# Editing a nanobody against a bacterial DUF2442 protein

The target was a bacterial protein containing DUF2442, a domain of unknown function. The site on it combined a short strand-and-loop segment with a neighboring, mostly helical surface.

Target sequence: MSSLRAKINNVVVGRDTLNVELADGRVITAPLTWYPTLLQATAKQLRRWKPCGAGTGIHWPDLDYHLSVEGLLRGSPEAEGVTRRLLVDL

The binder was a 126-residue nanobody.

Starting sequence: QVQLVESGGGSVQAGGSLRLSCAASGNTDSIRTMGWFRQAPGKEREGVAALILVLGTTYYADSVKGRFTVSLDNAKNTVYLQMNSLKPEDTALYYCAASEDNIFGGFSDASKYDYWGQGTQVTVSA

Every structure and outcome here was computed, and none was tested experimentally. Residues are numbered sequentially along each chain, without an antibody numbering scheme.

At the start, the nanobody's CDR1 and CDR2 loops met the target around Val13, Gly14 and Arg15, while CDR3 lay along the stretch from Leu39 to Ala43. A script chose the replacements, applying each trial to the best design so far.

## Trial 1: D101I

The binder's Asp101, in CDR3, rested against the target's Thr42 and hydrogen-bonded to the backbone of Ala43. With D101I, predicted engagement of the target waned sharply, and the variant had no reliable placement. Isoleucine's side chain cannot hydrogen-bond, so an anchor was probably lost.

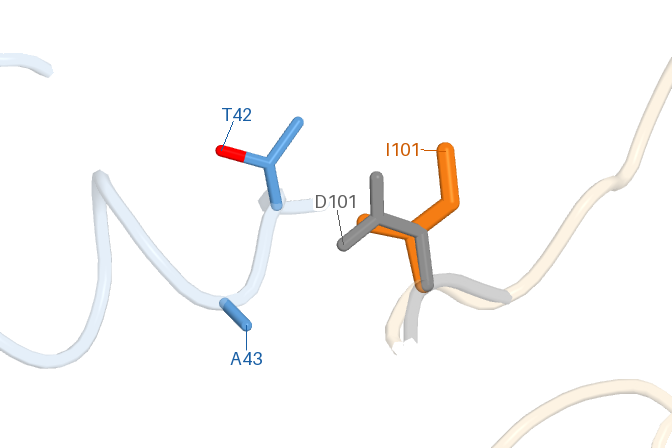
D101I overlaid on the earlier pose near Thr42 and Ala43, with the old side chain gray, the new one orange and target residues blue. Here and below, any dashes link polar atoms that lie close in one sampled model; the text follows the consensus of the predictions, so the two can differ.

## Trial 2: L53G

Leu53, in the binder's CDR2, leaned on the target's Arg15. The L53G variant's predicted affinity sank far below that of the best design so far, and its binding position became uncertain. Glycine likely removed support for the long arginine side chain and may also have loosened the loop.

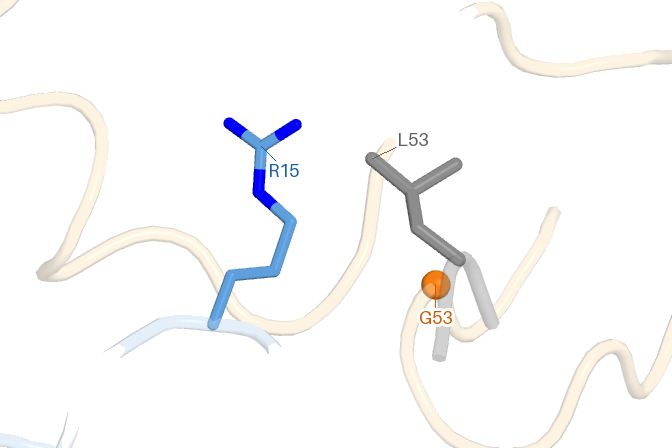
L53G beside the target's Arg15.

## Trial 3: I31D

The binder's Ile31, in CDR1, only grazed the target's Arg15. I31D was predicted to strengthen binding, and it was carried forward. Asp31 made equally marginal contact, so the contacts do not explain the gain. A less bulky side chain may have suited the loop.

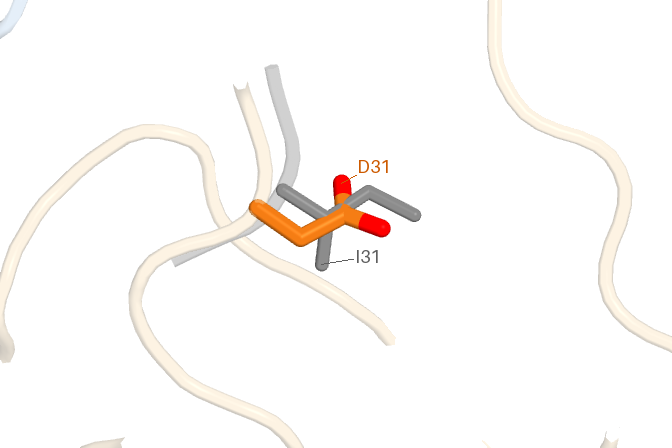
Close-up of I31D, with no target residue near enough to draw.

## Trial 4: D101F

This replacement put an aromatic ring in place of the binder's Asp101, which touched the target's Thr42 and bonded to the Ala43 backbone. Modelled engagement fell steeply, leaving no dependable pose. Like isoleucine, phenylalanine offers no equivalent hydrogen bond, and extra hydrophobic surface apparently could not compensate.

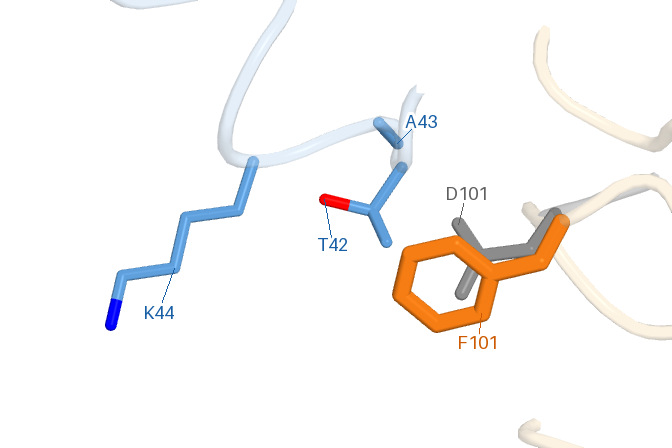
D101F overlaid on the earlier pose near the target's Thr42, Ala43 and Lys44.

## Trial 5: D29E

Asp29, in the binder's CDR1, brushed the target's Gly14 and Arg15. The D29E variant's computed affinity stayed about level with the best design so far, and it was not kept. Glu29 had the same charge and a longer reach, but still only skimmed Arg15.

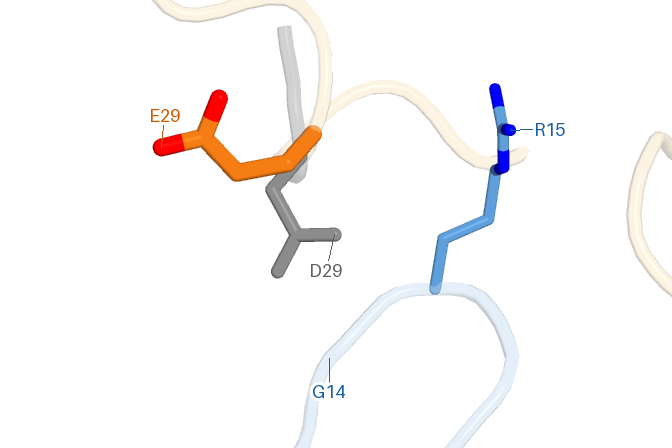
D29E near the target's Gly14 and Arg15.

## Trial 6: L55Y+F104T

The binder's Leu55, in CDR2, lightly touched the target's Thr33 and Leu39, while its Phe104, in CDR3, lay against Gln40. L55Y+F104T was predicted to weaken binding greatly, and no convincing complex emerged. Tyrosine may have crowded the interface, or threonine may have covered too little of it. Neither was tried alone, so the cause remained open.

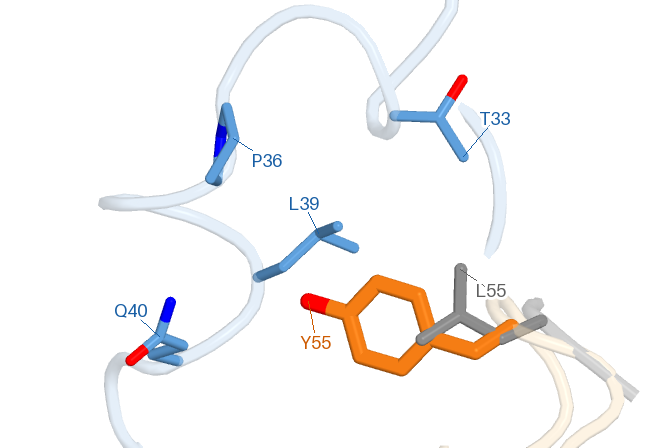
L55Y overlaid on the earlier pose near the target's Thr33, Pro36, Leu39 and Gln40.

## Trial 7: T28I

Thr28, in the binder's CDR1, had no consistent contact with the target. Predicted engagement by the T28I variant waned. The backbone of Ile28 gained a hydrogen bond to the target's Arg15, but the binder's framework residue Asn74 lost its bond to that arginine. The exchange may have been unfavorable in this setting.

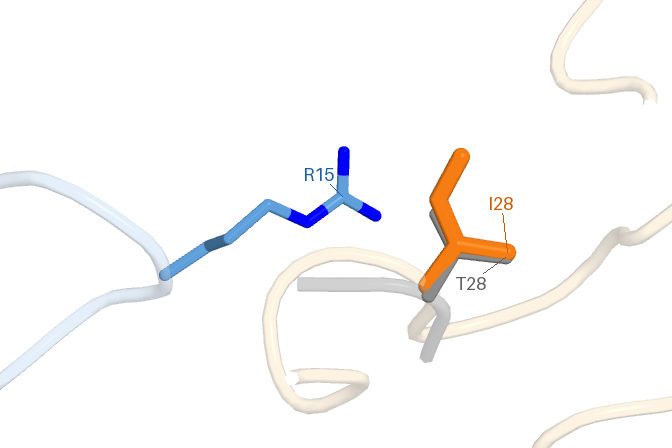
T28I beside the target's Arg15.

## Trial 8: V54L+D101E

The binder's Val54, in CDR2, nestled against the target's Arg15, Asp16 and Leu39, while its Asp101 held Thr42 and Ala43. The V54L+D101E variant's expected affinity dropped far below that of the best design so far, with no trustworthy pose. Both replacements added a carbon while preserving the chemistry, so either could have disturbed a close fit.

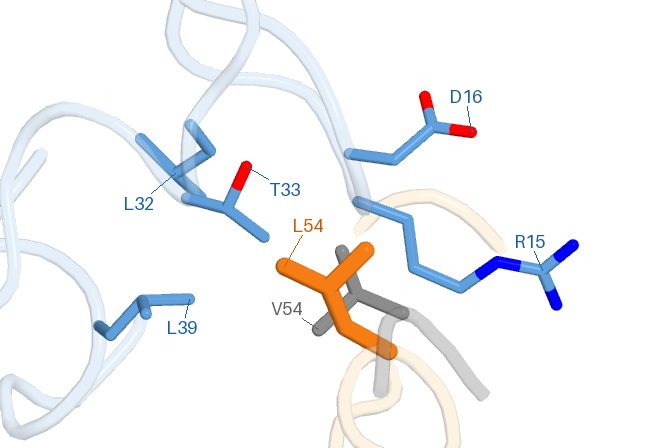
V54L among the target's Arg15, Asp16, Leu32, Thr33 and Leu39.

## Trial 9: D101E

Here the binder's Asp101, the partner of the target's Thr42 and Ala43, became glutamate on its own. D101E greatly weakened predicted binding and left the placement unresolved. It was thus enough to account for the previous result, leaving V54L's effect unknown.

Negative charge alone did not suffice here. Backbone hydrogen bonds demand precise geometry, and aspartate probably placed its carboxylate at just the right distance.

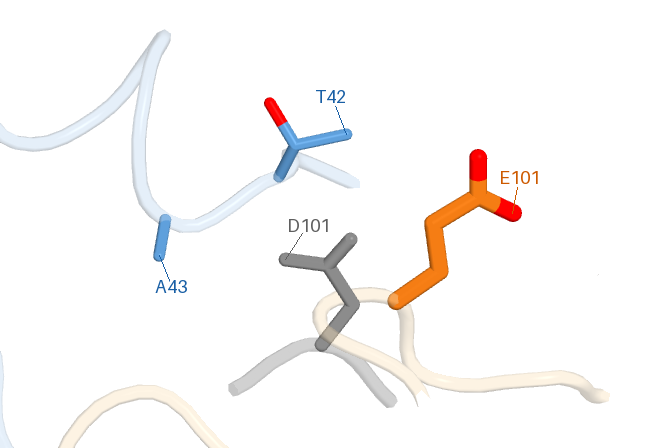
D101E near the target's Thr42 and Ala43.

## Trial 10: R32N

Arg32, in the binder's CDR1, hydrogen-bonded to the backbone of the target's Val13 and Gly14. Computed engagement by the R32N variant fell sharply, and no firm pose was found. Asparagine can donate hydrogen bonds too, but it is uncharged and was probably too short to reach those backbone carbonyls.

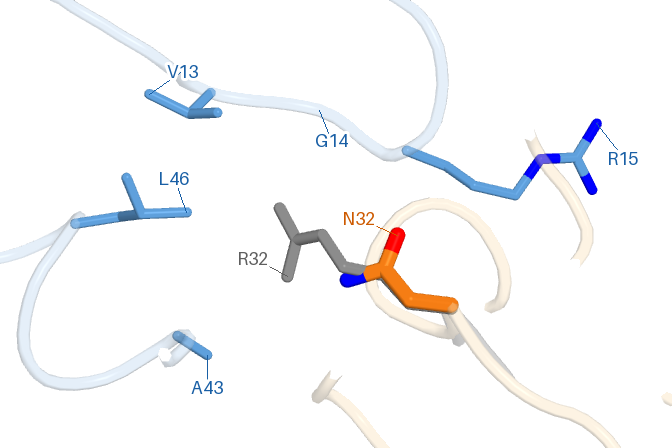
R32N overlaid on the earlier pose near the target's Val13, Gly14, Arg15, Ala43 and Leu46.

## Trial 11: D29F

The binder's Asp29 still made only glancing contact with the target's Gly14 and Arg15. The D29F variant's predicted affinity sank below that of the best design so far. Phe29 formed a backbone-to-backbone hydrogen bond with Arg15, but the binder's Val54 lost contact with the target's Asp16. That shift, or the missing negative charge near the arginine, may have outweighed the new bond.

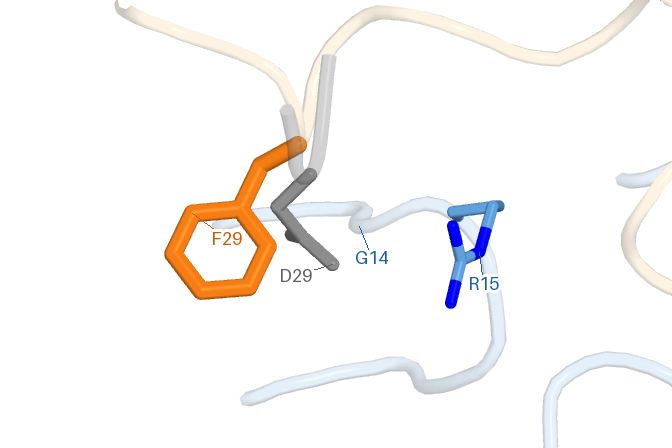
D29F near the target's Gly14 and Arg15.

## Trial 12: V54A

The binder's Val54 sat against the target's Arg15, Asp16 and Leu39, linking the loop to the helical surface. V54A was predicted to weaken binding severely, and the variant could not be placed reliably. Alanine's lone methyl group probably left that junction underfilled.

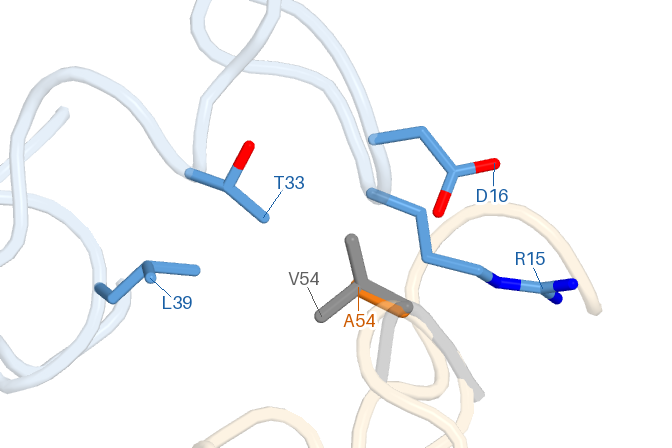
V54A among the target's Arg15, Asp16, Thr33 and Leu39.

## Trial 13: D29E+L53H

The binder's Asp29 brushed the target's Gly14 and Arg15, and its Leu53 leaned on Arg15. Predicted engagement by the D29E+L53H variant intensified, and both replacements were carried forward.

Glu29 now formed a salt bridge with Arg15. His53 kept the close contact with that arginine and added hydrogen bonds to it and to Asp16. Elsewhere, the binder's Thr28 backbone bonded to Arg15, and its Phe104 reached the target's Leu90.

Histidine offers both a flat surface and polar nitrogens, which plausibly suited this charged loop. D29E alone had made little difference, but L53H was never isolated, so the gain could reflect histidine or the pair cooperating.

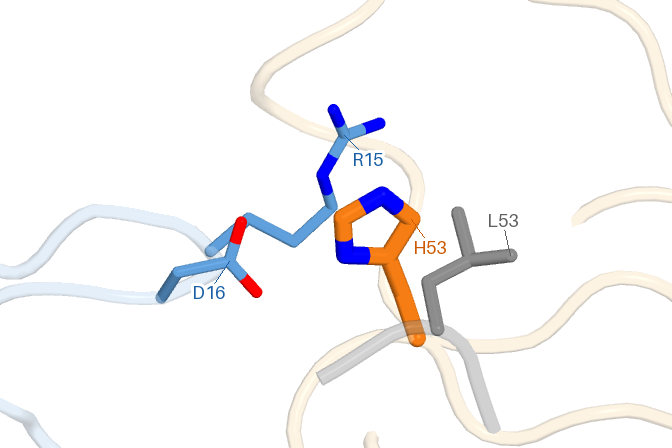
L53H beside the target's Arg15 and Asp16.

## Trial 14: T28I

The binder's Thr28 now hydrogen-bonded to the target's Arg15 through its own backbone. This time the T28I variant's modelled affinity stayed roughly level with the best design so far, and threonine was retained. Ile28 made the same bond, which needs no particular side chain. The replacement's earlier cost apparently depended on the surrounding residues.

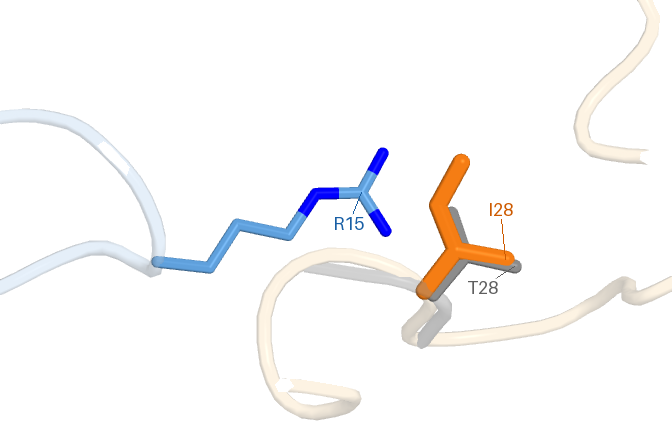
T28I next to the target's Arg15.

## Trial 15: D31A

The binder's Asp31 remained at the fringe of the target's Arg15. D31A strengthened predicted binding and was kept. Ala31 also just grazed the arginine, so again the contacts offer no explanation. The earlier gain here probably did not require negative charge. A preference for smaller side chains would fit both steps, from isoleucine to aspartate to alanine.

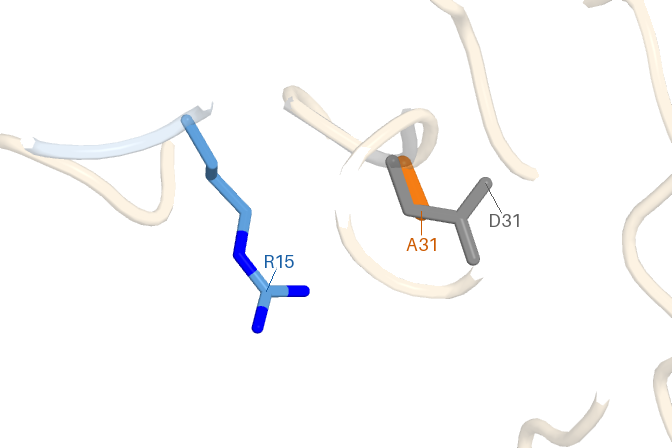
D31A near the target's Arg15.

## Trial 16: E29M+R32L

The binder's Glu29 held the target's Arg15 through a salt bridge and a hydrogen bond to its backbone. Arg32 of the binder bonded to the Val13 and Gly14 backbone and lay against Arg15. Expected engagement by the E29M+R32L variant dropped steeply, with no credible pose. Both new side chains were nonpolar and presumably gave up those bonds. The R32N result makes the loss of arginine a likely contributor, though the effects were not separated.

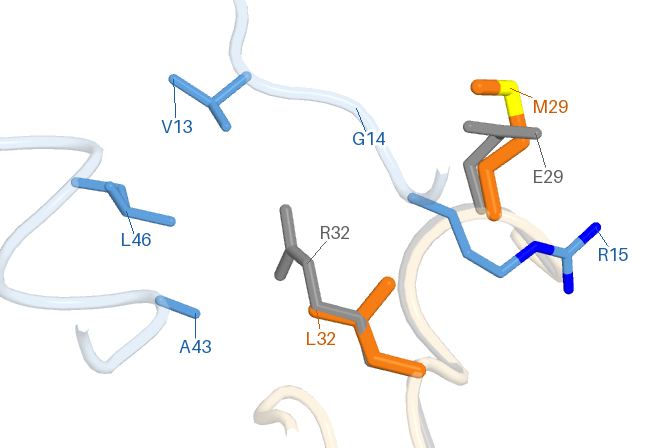
R32L and E29M overlaid on the earlier pose near the target's Val13, Gly14, Arg15, Ala43 and Leu46.

## The resulting design

The best design overall came from trial 15 and carried D29E+I31A+L53H relative to the start. It was predicted to bind far better than the starting nanobody, and its interface was modelled with confidence.

Final sequence: QVQLVESGGGSVQAGGSLRLSCAASGNTESARTMGWFRQAPGKEREGVAALIHVLGTTYYADSVKGRFTVSLDNAKNTVYLQMNSLKPEDTALYYCAASEDNIFGGFSDASKYDYWGQGTQVTVSA

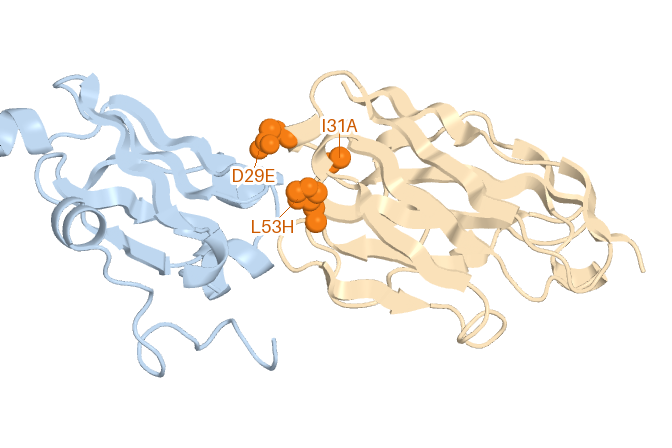
The final complex, with the target pale blue, the binder pale orange and the changed side chains as orange spheres.

## What this target wants from a binder

The predictions favor surrounding the target's Arg15 with complementary groups: an acidic side chain at binder position 29, a ring able to hydrogen-bond at 53, and the backbone at 28. The pairing of Glu29 with His53 served best, with histidine also reaching the target's Asp16. Nearby, position 31 did best with a small residue.

They also favor keeping the binder's anchors on the target backbone: long, positive Arg32 for Val13 and Gly14, and short, acidic Asp101 for Ala43. Val54 supplied compact hydrophobic bulk against the target's Leu39. In the final CDR3, Phe104 covered the target's Gln40 and Leu90, Asn102 bonded to the Leu39 backbone, and Glu100 formed a salt bridge with Arg47, although none of these binder residues was varied alone.

The predictions argue against lengthening Asp101 or making it hydrophobic, shortening Arg32, paring down positions 53 or 54, and putting phenylalanine at 29. At the backbone anchors, reach appeared to matter as much as chemical character.